# Mutating an antibody Fv against LAMTOR4

The starting design is an antibody Fv lying across the strands and N-terminus of late endosomal/lysosomal adaptor and MAPK and MTOR activator 4 (LAMTOR4), from Neoptera.

Target: MNLERIPNQTGYLVLTNDGAVIASGGDLENAEHTANIISELVSLADKVPPHKEGYKKLTVTYSDHCYIILLSNKKLYVVKKKLQPVSTSSRAEADQ

Starting design: VH: QVQLVQSGAEVKKPGASVKVSCKGSGYTSGGYLYHWVRQAPGQRLEWIGEIFQVDGDTKYNQKFKGRVTLTVDISASTAYMELSSLRSEDTAVYYCARENMITDEEIWGQGTLVTVSS VL: DVVMTQSPLSLPVTPGEPASISCRSSQSFVLSLNGSDINWYLQKPGQSPQLLIYGISNRASGVPDRFSGSGSGTDFTLKISRVEAEDVGVYYCMQEQRSPHTFGQGTKVEIK

Here is the predicted structure of the unmutated complex.
Amino acid sequence: MNLERIPNQTGYLVLTNDGAVIASGGDLENAEHTANIISELVSLADKVPPHKEGYKKLTVTYSDHCYIILLSNKKLYVVKKKLQPVSTSSRAEADQ
Amino acid sequence: QVQLVQSGAEVKKPGASVKVSCKGSGYTSGGYLYHWVRQAPGQRLEWIGEIFQVDGDTKYNQKFKGRVTLTVDISASTAYMELSSLRSEDTAVYYCARENMITDEEIWGQGTLVTVSS
Amino acid sequence: DVVMTQSPLSLPVTPGEPASISCRSSQSFVLSLNGSDINWYLQKPGQSPQLLIYGISNRASGVPDRFSGSGSGTDFTLKISRVEAEDVGVYYCMQEQRSPHTFGQGTKVEIK
């Protein structure tokens, strides 16, 4: 998987199922604290009543960036993406 | 314009197998989920199964009872569906769809007509 | 399997008028915290299906804002605020909360 080529990607992590960092890059290089937090988020999401096949994606969105967490049988793939500021592009929405 | 390109129409006899290919253009980033769906003449869309490109994990509609095999060739940007022990009721247009799990973009192939005639 | 039932199955419309398509599931999706997995597709004549709405109400990229989705539990709705000639085709709802994923029968929208 080539996480470095994703548009607007500023950092990435590849984790084992138990949260150990296998690979990292960008502003998440060796980010063990972030990795631990993500592992805990996944553990909590697993407690939400699951549908039969489980879930494949968890997204955490902030105002200027987001984390996209893809779940596999063996690994967690974490992408940190930059989000566009909403100040000028949301003028019409603010008038509502 | 991005679109999946599927292999051409096939005519098969009952009991044979068919393998349909589904090729994406250019880019081979991970995070793709491929879905396979068919549409028999005059009938609703029917989900066959899915394959996650990252780890090859598959889910199948039990209706097909082990007759379907989904694979992906990452280096070729190509997903495959093989359906064995064909029956006349398997005559349909077979579609692939690719979901980008990071961007939520979903694109479809043009469809592949598989005709099973005795 | 979850059965998805669409109404109406045929919907003749005049351009510029609103249209509404209903989809009812045989099982409730009351756990909307899972991001309820109801999608809407349009299959234009001679074309592959295309995603219009995912997760009940999210418009897919490039889909005009005249399309909107809503619903909860067992009842889901696709609305077209002003039908255009390019909107003709067969509309399908689909659930992906439970395996196997299942589609409705389709609603044929056509100009009368």
């Amino acid at each position: 998987m080539n996480l470095e080529r994703i548009p607007n990607q500023t950092g990435y992590l590849v984790l084992t199922n138990d949260g150990a960092v296998i690979a990292s890059g960008g502003d998440l290089e060796n980010a063990e604290h972030t990795a631990n937090i993500i592992s805990e988020l996944v553990s909590l999401a697993d407690k939400v009543p699951p549908h039969k096949e489980g879930y494949k994606k968890l997204t955490v969105t902030y105002s200027d960036h987001c984390y996209i967490i893809l779940l596999s049988n063996k690994k967690l793939y974490v992408v940190k993406k930059k989000l566009q500021p909403v100040s000028t592009s949301s003028r019409a929405e603010a008038d509502q | 314009q991005v679109q999946l390109v599927q292999s051409g129409a096939e005519v098969k006899k009952p009991g044979a197998s068919v393998k349909v290919s589904c090729k994406g253009s250019g880019y081979t980033s991970g995070g793709y989920l491929y879905h396979w769906v068919r549409q028999a003449p005059g009938q609703r869309l029917e989900w066959i199964g899915e394959i996650f490109q990252v780890d090859g994990d598959t889910k199948y509609n039990q209706k097909f009872k082990g007759r379907v095999t989904l694979t992906v060739d990452i280096s070729a940007s190509t997903a495959y569906m093989e359906l064995s022990s064909l029956r006349s009721e398997d005559t349909a247009v077979y579609y692939c769809a690719r979901e980008n799990m990071i961007t939520d973009e979903e694109i479809w192939g043009q469809g592949t007509l598989v005709t099973v005639s005795s | 399997d979850v059965v998805m039932t669409q109404s109406p199955l045929s919907l003749p419309v005049t351009p510029g008028e609103p249209a509404s398509i209903s989809c009812r599931s045989s099982q409730s999706f009351v756990l909307s915290l899972n991001g309820s997995d109801i999608n809407w597709y349009l299959q234009k004549p001679g074309q592959s299906p295309q995603l219009l709405i995912y997760g009940i109400s999210n418009r897919a990229s490039g889909v005009p804002d005249r399309f909107s989705g809503s619903g909860s539990g067992t009842d889901f709705t696709l609305k077209i605020s002003r039908v255009e000639a390019e909107d003709v085709g067969v509309y399908y709802c689909m659930q992906e909360q439970r395996s196997p994923h299942t589609f409705g029968q389709g609603t044929k929208v056509e100009i009368k």

Numbering is sequential along each chain. Heavy-chain Val54, Met101 and Ile102 cover a hydrophobic target surface that includes Met1, Ile6, Ile68, Leu70 and Tyr77. Heavy-chain Asp57 and Asp104 form salt bridges with target Lys56 and Lys57, respectively. All structures and mutation effects here are computed, not measured. Each step is compared with the reference, the best design so far.

## Heavy-chain E50Q + D55L

E50Q + D55L is expected to leave binding about as it is. Gln50 meets target Tyr55, while Leu55 gives up target Ser72 and Asn73 for Lys75. The pose shifts and heavy-chain Asp57 loses its salt bridge, perhaps cancelling the new packing. The start remains the reference.

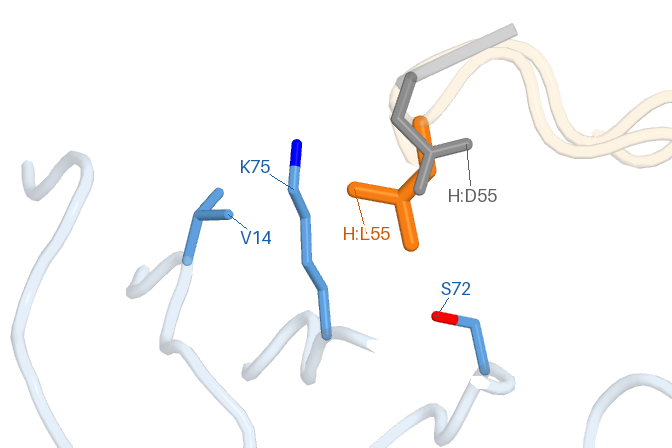
Heavy-chain D55L, old side chain gray and new orange, with target Val14, Ser72 and Lys75 in blue. The close-ups each come from a single predicted structure, whose polar contacts are dashed; the discussion ignores those that don't recur across predictions.

## Heavy-chain V54W + D57S

Relative to the reference, V54W + D57S makes the predicted interaction neither stronger nor weaker, and is not kept. The larger tryptophan extends to target Leu3 and Leu70, but serine cannot maintain the salt bridge to target Lys56. The two effects may offset each other.

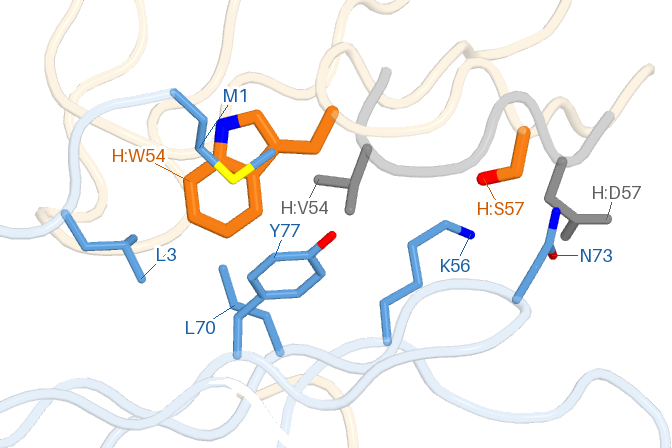
Heavy-chain V54W + D57S with target Met1, Leu3, Lys56, Leu70 and Tyr77.

## Heavy-chain L33V + I102P

With L33V + I102P, the modelled grip loosens. Leu33 lies against target Lys56 in the reference, and Ile102 against target Ile6, Ile68 and Leu70. The mutant cannot be placed reliably, so there are no new contacts to explain the loss.

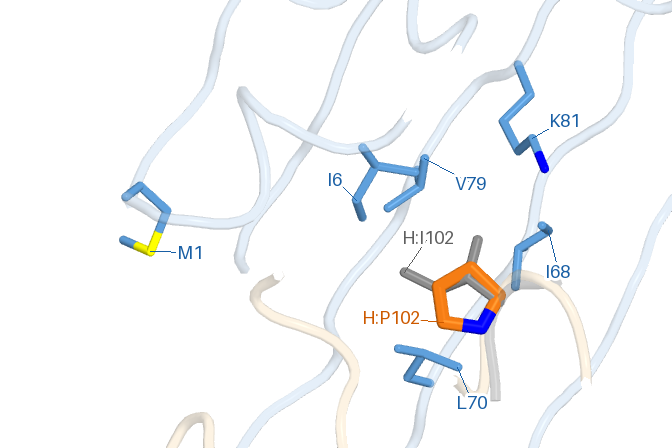
Heavy-chain I102P with target Ile6, Ile68 and Leu70.

## Light-chain L31S + S99Y

Predicted engagement with L31S + S99Y is comparable to the reference, which stays. Ser31 drops a glancing contact with target Pro49, and Tyr99 adds a backbone hydrogen bond to target Glu53. Heavy-chain Glu50 gains a salt bridge to target Lys56, but contacts with target Arg5 and Asn73 are lost.

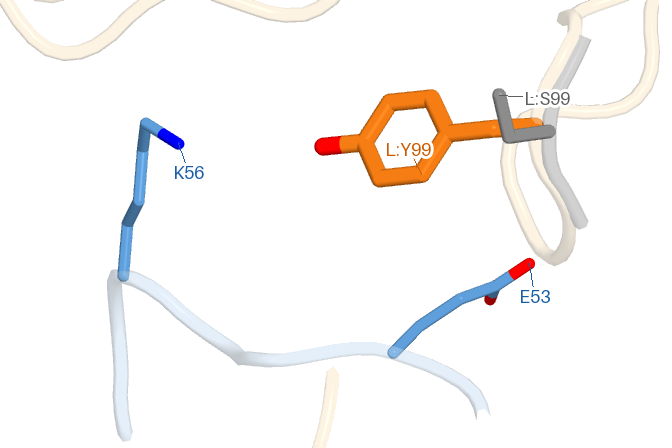
Light-chain S99Y with target Glu53 and Lys56.

## Heavy-chain S29F + light-chain H101Y

S29F + H101Y seems to help predicted binding and becomes the reference. Where Ser29 only grazes target Asn2, phenylalanine settles against target Met1, Leu3, Ile6 and Leu70 in a shifted pose. Position 101 makes no consistent contact either way. Hydrophobic burial is a plausible reason, though neither mutation is tested alone.

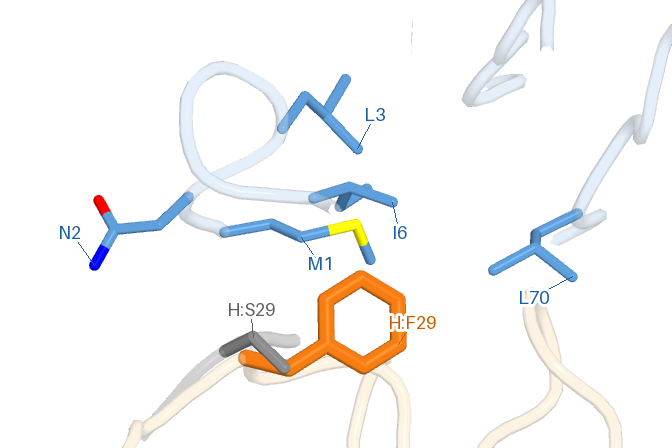
Heavy-chain S29F with target Met1, Leu3, Ile6 and Leu70.

## Heavy-chain D104W + light-chain L31F

The computed effect of D104W + L31F on binding is detrimental. Tryptophan rests against target Lys57 but cannot pair with its charge as aspartate does, and Phe31 merely brushes target Val48 and Pro49. The lost salt bridge is the likelier cost.

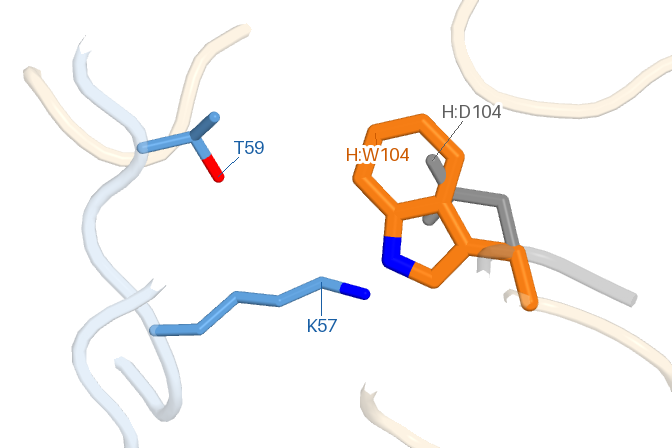
Heavy-chain D104W with target Lys57 and Thr59.

## Heavy-chain V54M + D55T

V54M + D55T is expected to weaken binding. Met54 adds contact with target Leu70, but Thr55 loses the hydrogen bond to the backbone of target Asn73. Heavy-chain Asp57 also loses its salt bridge as the pose moves, and the extra packing apparently cannot compensate.

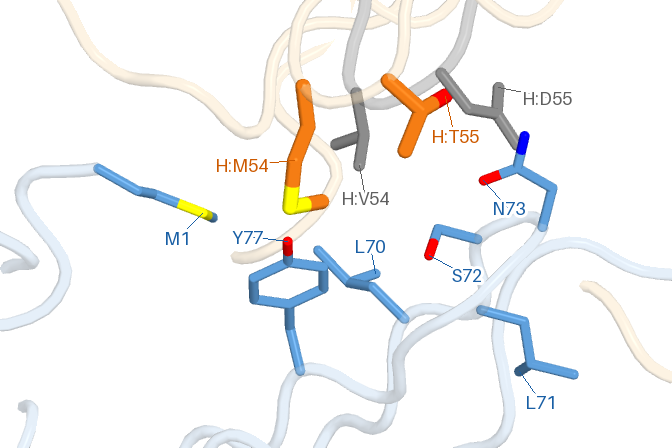
Heavy-chain V54M + D55T with target Met1, Leu70, Ser72, Asn73 and Tyr77.

## Heavy-chain F52Q + light-chain Q97S

Against the reference, F52Q + Q97S makes the predicted interaction weaker. Phe52 leans on target Lys56, whereas glutamine only skims target Leu71 and Ser72. Position 97 stays uninvolved. The heavy-chain Asp57 salt bridge also goes, suggesting that the ring helps organize the lysine's surroundings.

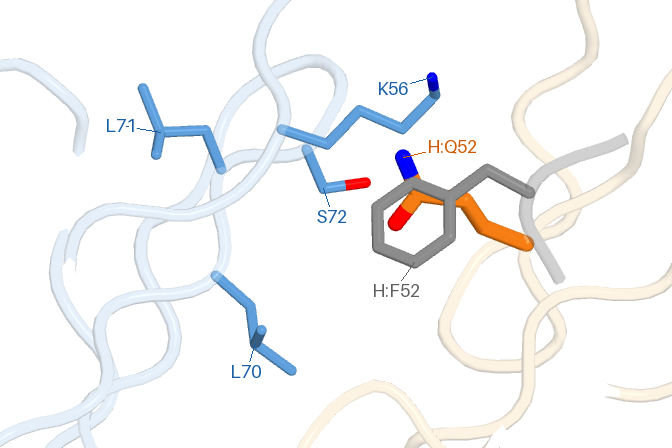
Heavy-chain F52Q with target Lys56, Leu71 and Ser72.

## Heavy-chain F29Y + F52M

F29Y + F52M loosens the modelled grip. Tyr29 keeps target Ile6 and meets Asn2 but leaves Met1, Leu3 and Leu70, perhaps because its hydroxyl fits that patch poorly. Met52 loses the packing against target Lys56, which exchanges its heavy-chain Asp57 salt bridge for a hydrogen bond with light-chain Tyr101.

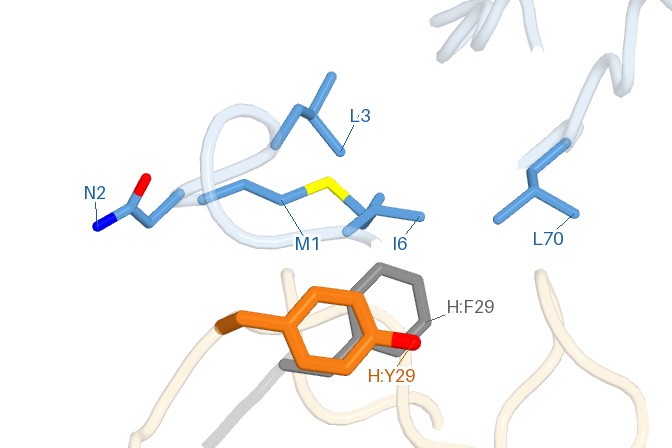
Heavy-chain F29Y with target Met1, Asn2, Leu3, Ile6 and Leu70.

## Heavy-chain F29Y + D55F

Predicted engagement is reduced by F29Y + D55F. Tyr29 holds only target Ile6. Phe55 spreads across target Met1, Val14, Ser72 and Lys75 but forfeits aspartate's hydrogen bond, and the shifted pose strips packing and a salt bridge from target Lys56. Either mutation could be responsible.

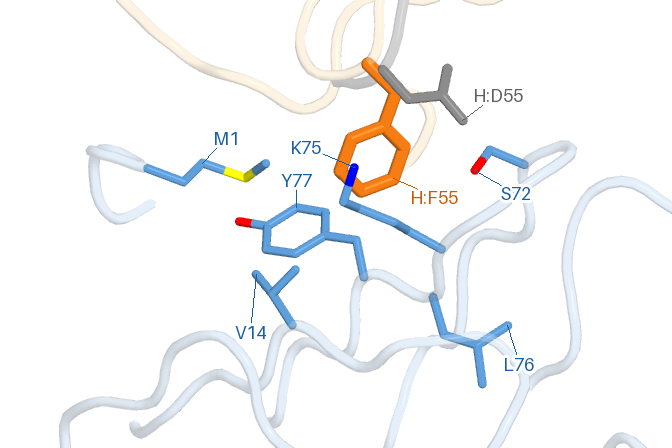
Heavy-chain D55F with target Met1, Val14, Ser72 and Lys75.

## Heavy-chain F29H + light-chain Q97A

F29H + Q97A seems not to matter for predicted binding, so the reference stands. His29 sits against target Arg5 and Ile6, Ala97 grazes target Gly54, and heavy-chain Phe52 moves onto target Leu70. Phenylalanine is apparently not indispensable at 29, though the contacts do not clearly explain why this variant fares better than those with tyrosine.

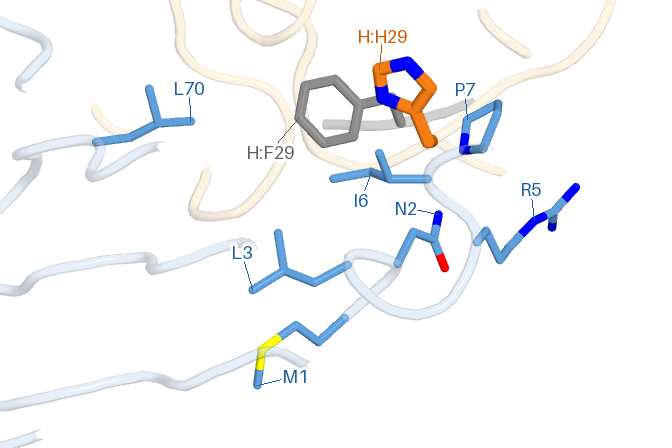
Heavy-chain F29H with target Met1, Leu3, Arg5, Ile6 and Leu70.

## Heavy-chain E99R + D104Q + light-chain R98K

E99R + D104Q + R98K has an unfavorable computed effect. Neutral Gln104 reduces the salt bridge with target Lys57 to a faint contact. Arg99 finds no stable partner, and Lys98 just reaches target Glu53. A less acidic loop probably suits this lysine-bearing surface less well.

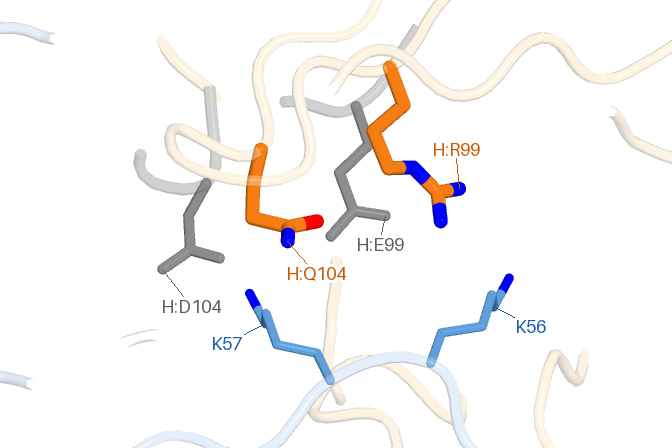
Heavy-chain E99R + D104Q with target Lys56 and Lys57.

## Heavy-chain G31L + light-chain S99Y

G31L + S99Y is expected to improve binding, and both mutations are carried forward. Leu31 reaches target Ile6 and Leu70 where glycine offers no side chain, and Tyr99 swaps a backbone hydrogen bond to target Glu53 for packing. Heavy-chain Phe52 shifts from target Lys56 to Ser72 and Tyr77. Since the earlier pair containing S99Y is neutral, leucine is the likelier contributor, though unproven.

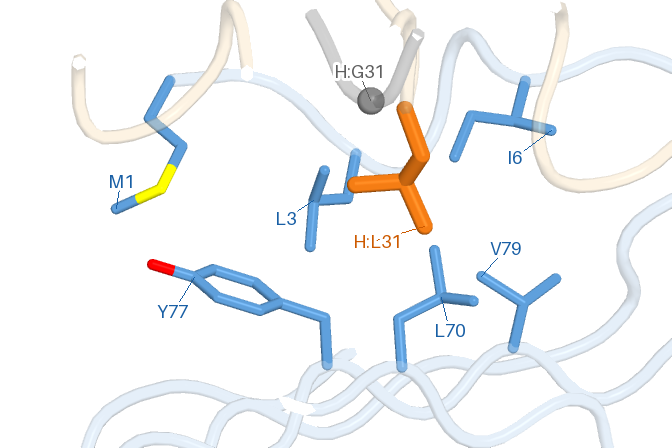
Heavy-chain G31L with target Met1, Leu3, Ile6 and Leu70.

## Heavy-chain Y27V + D104P + light-chain R98N

Compared with the new reference, Y27V + D104P + R98N weakens the predicted interaction. Val27 and Asn98 lose only marginal contacts, with target Arg5 and Glu53. Pro104 loses the salt bridge to target Lys57, again the main suspect.

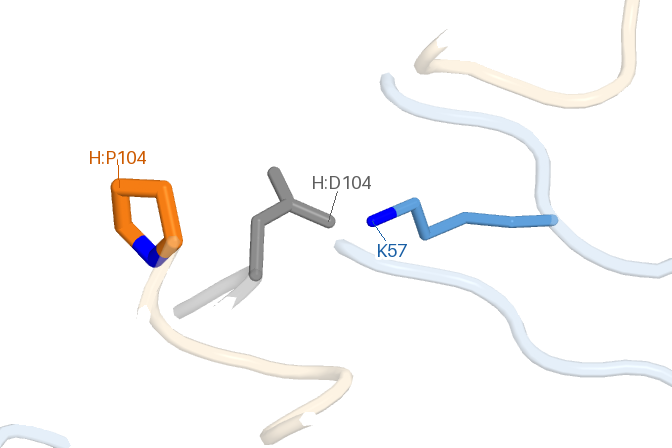
Heavy-chain D104P with target Lys57.

## Light-chain L31S + N34S + R98Y

With L31S + N34S + R98Y, the modelled grip tightens, and this becomes the reference. The local contacts hardly explain it: Ser31 disengages, Ser34 loses packing against target Tyr55 and a hydrogen bond to the Lys56 backbone, and Tyr98 only skims target Pro50 and Glu53. The benefit may be indirect, as heavy-chain Leu33 regains target Lys56 and heavy-chain Asp55 engages target Lys74.

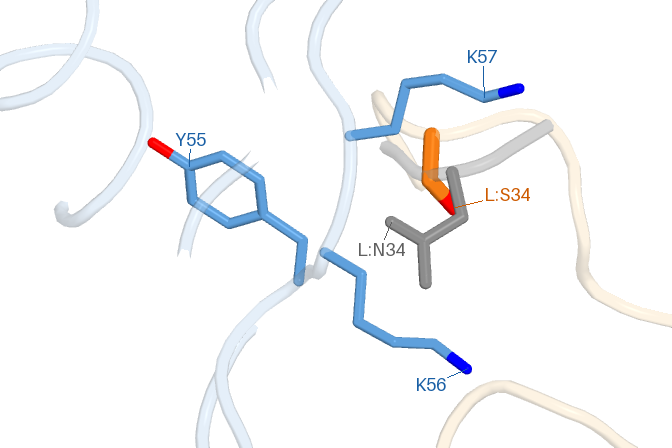
Light-chain N34S with target Tyr55, Lys56 and Lys57.

## Heavy-chain L33Q + I102F

Predicted engagement falls sharply with L33Q + I102F. Gln33 nearly lets go of target Lys56. Phe102 keeps target Ile6 and Val79 and makes a backbone hydrogen bond to Lys81, but loses Ile68. The ring may fit poorly, since the pose shifts and contacts with target Leu3 and Lys74 disappear too.

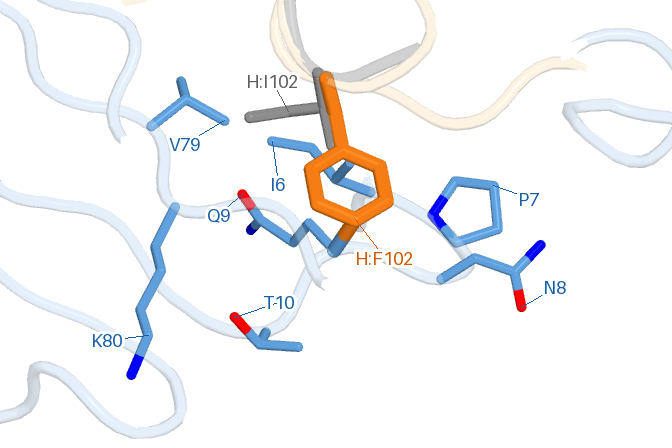
Heavy-chain I102F with target Ile6, Pro7, Val79 and Lys80.

## Heavy-chain M101G + light-chain Y98F

M101G + Y98F seems to hurt predicted binding badly. Gly101 retains the backbone hydrogen bond to target Lys57 but has nothing to lay against target Leu70, while Phe98 gains packing against target Pro50. Lost hydrophobic contact and a floppier heavy-chain loop are plausible causes.

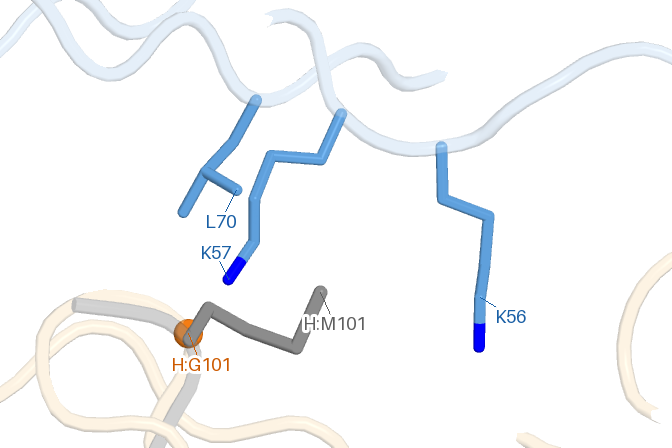
Heavy-chain M101G with target Lys56, Lys57 and Leu70.

## The resulting design

Best design overall: VH: QVQLVQSGAEVKKPGASVKVSCKGSGYTFGLYLYHWVRQAPGQRLEWIGEIFQVDGDTKYNQKFKGRVTLTVDISASTAYMELSSLRSEDTAVYYCARENMITDEEIWGQGTLVTVSS VL: DVVMTQSPLSLPVTPGEPASISCRSSQSFVSSLSGSDINWYLQKPGQSPQLLIYGISNRASGVPDRFSGSGSGTDFTLKISRVEAEDVGVYYCMQEQYYPYTFGQGTKVEIK

It carries heavy-chain S29F + G31L and light-chain L31S + N34S + R98Y + S99Y + H101Y. Its interface is confidently modelled, and its predicted binding is far better than the start's.

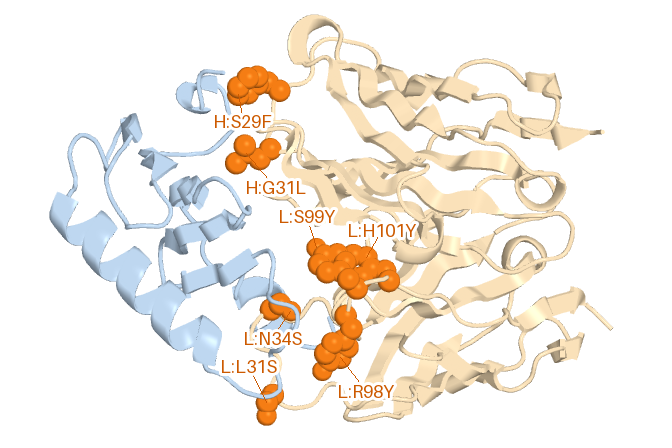
The final complex, target pale blue and binder pale orange, with side chains that differ from the start as orange spheres.

## What this target wants

The predictions favor hydrophobic side chains over the target's Met1, Leu3, Ile6, Ile68, Leu70 and Tyr77, supplied by heavy-chain Phe29, Leu31, Phe52, Val54, Met101 and Ile102. Around that patch, they favor heavy-chain Asp104 opposite target Lys57, heavy-chain Leu33 and Glu50 with light-chain Tyr101 at target Lys56, and hydrogen-bonding residues at heavy-chain 55 and 57 beside the target's Ser72 to Lys74 loop.

Every mutation comes with others, so the warnings are inferences. In the heavy chain, the predictions discourage removing the charge at 104, putting tyrosine at 29, or replacing Leu33 or Phe52. Most strongly, they disfavor the pairs that strip Met101 to glycine or enlarge Ile102 to phenylalanine.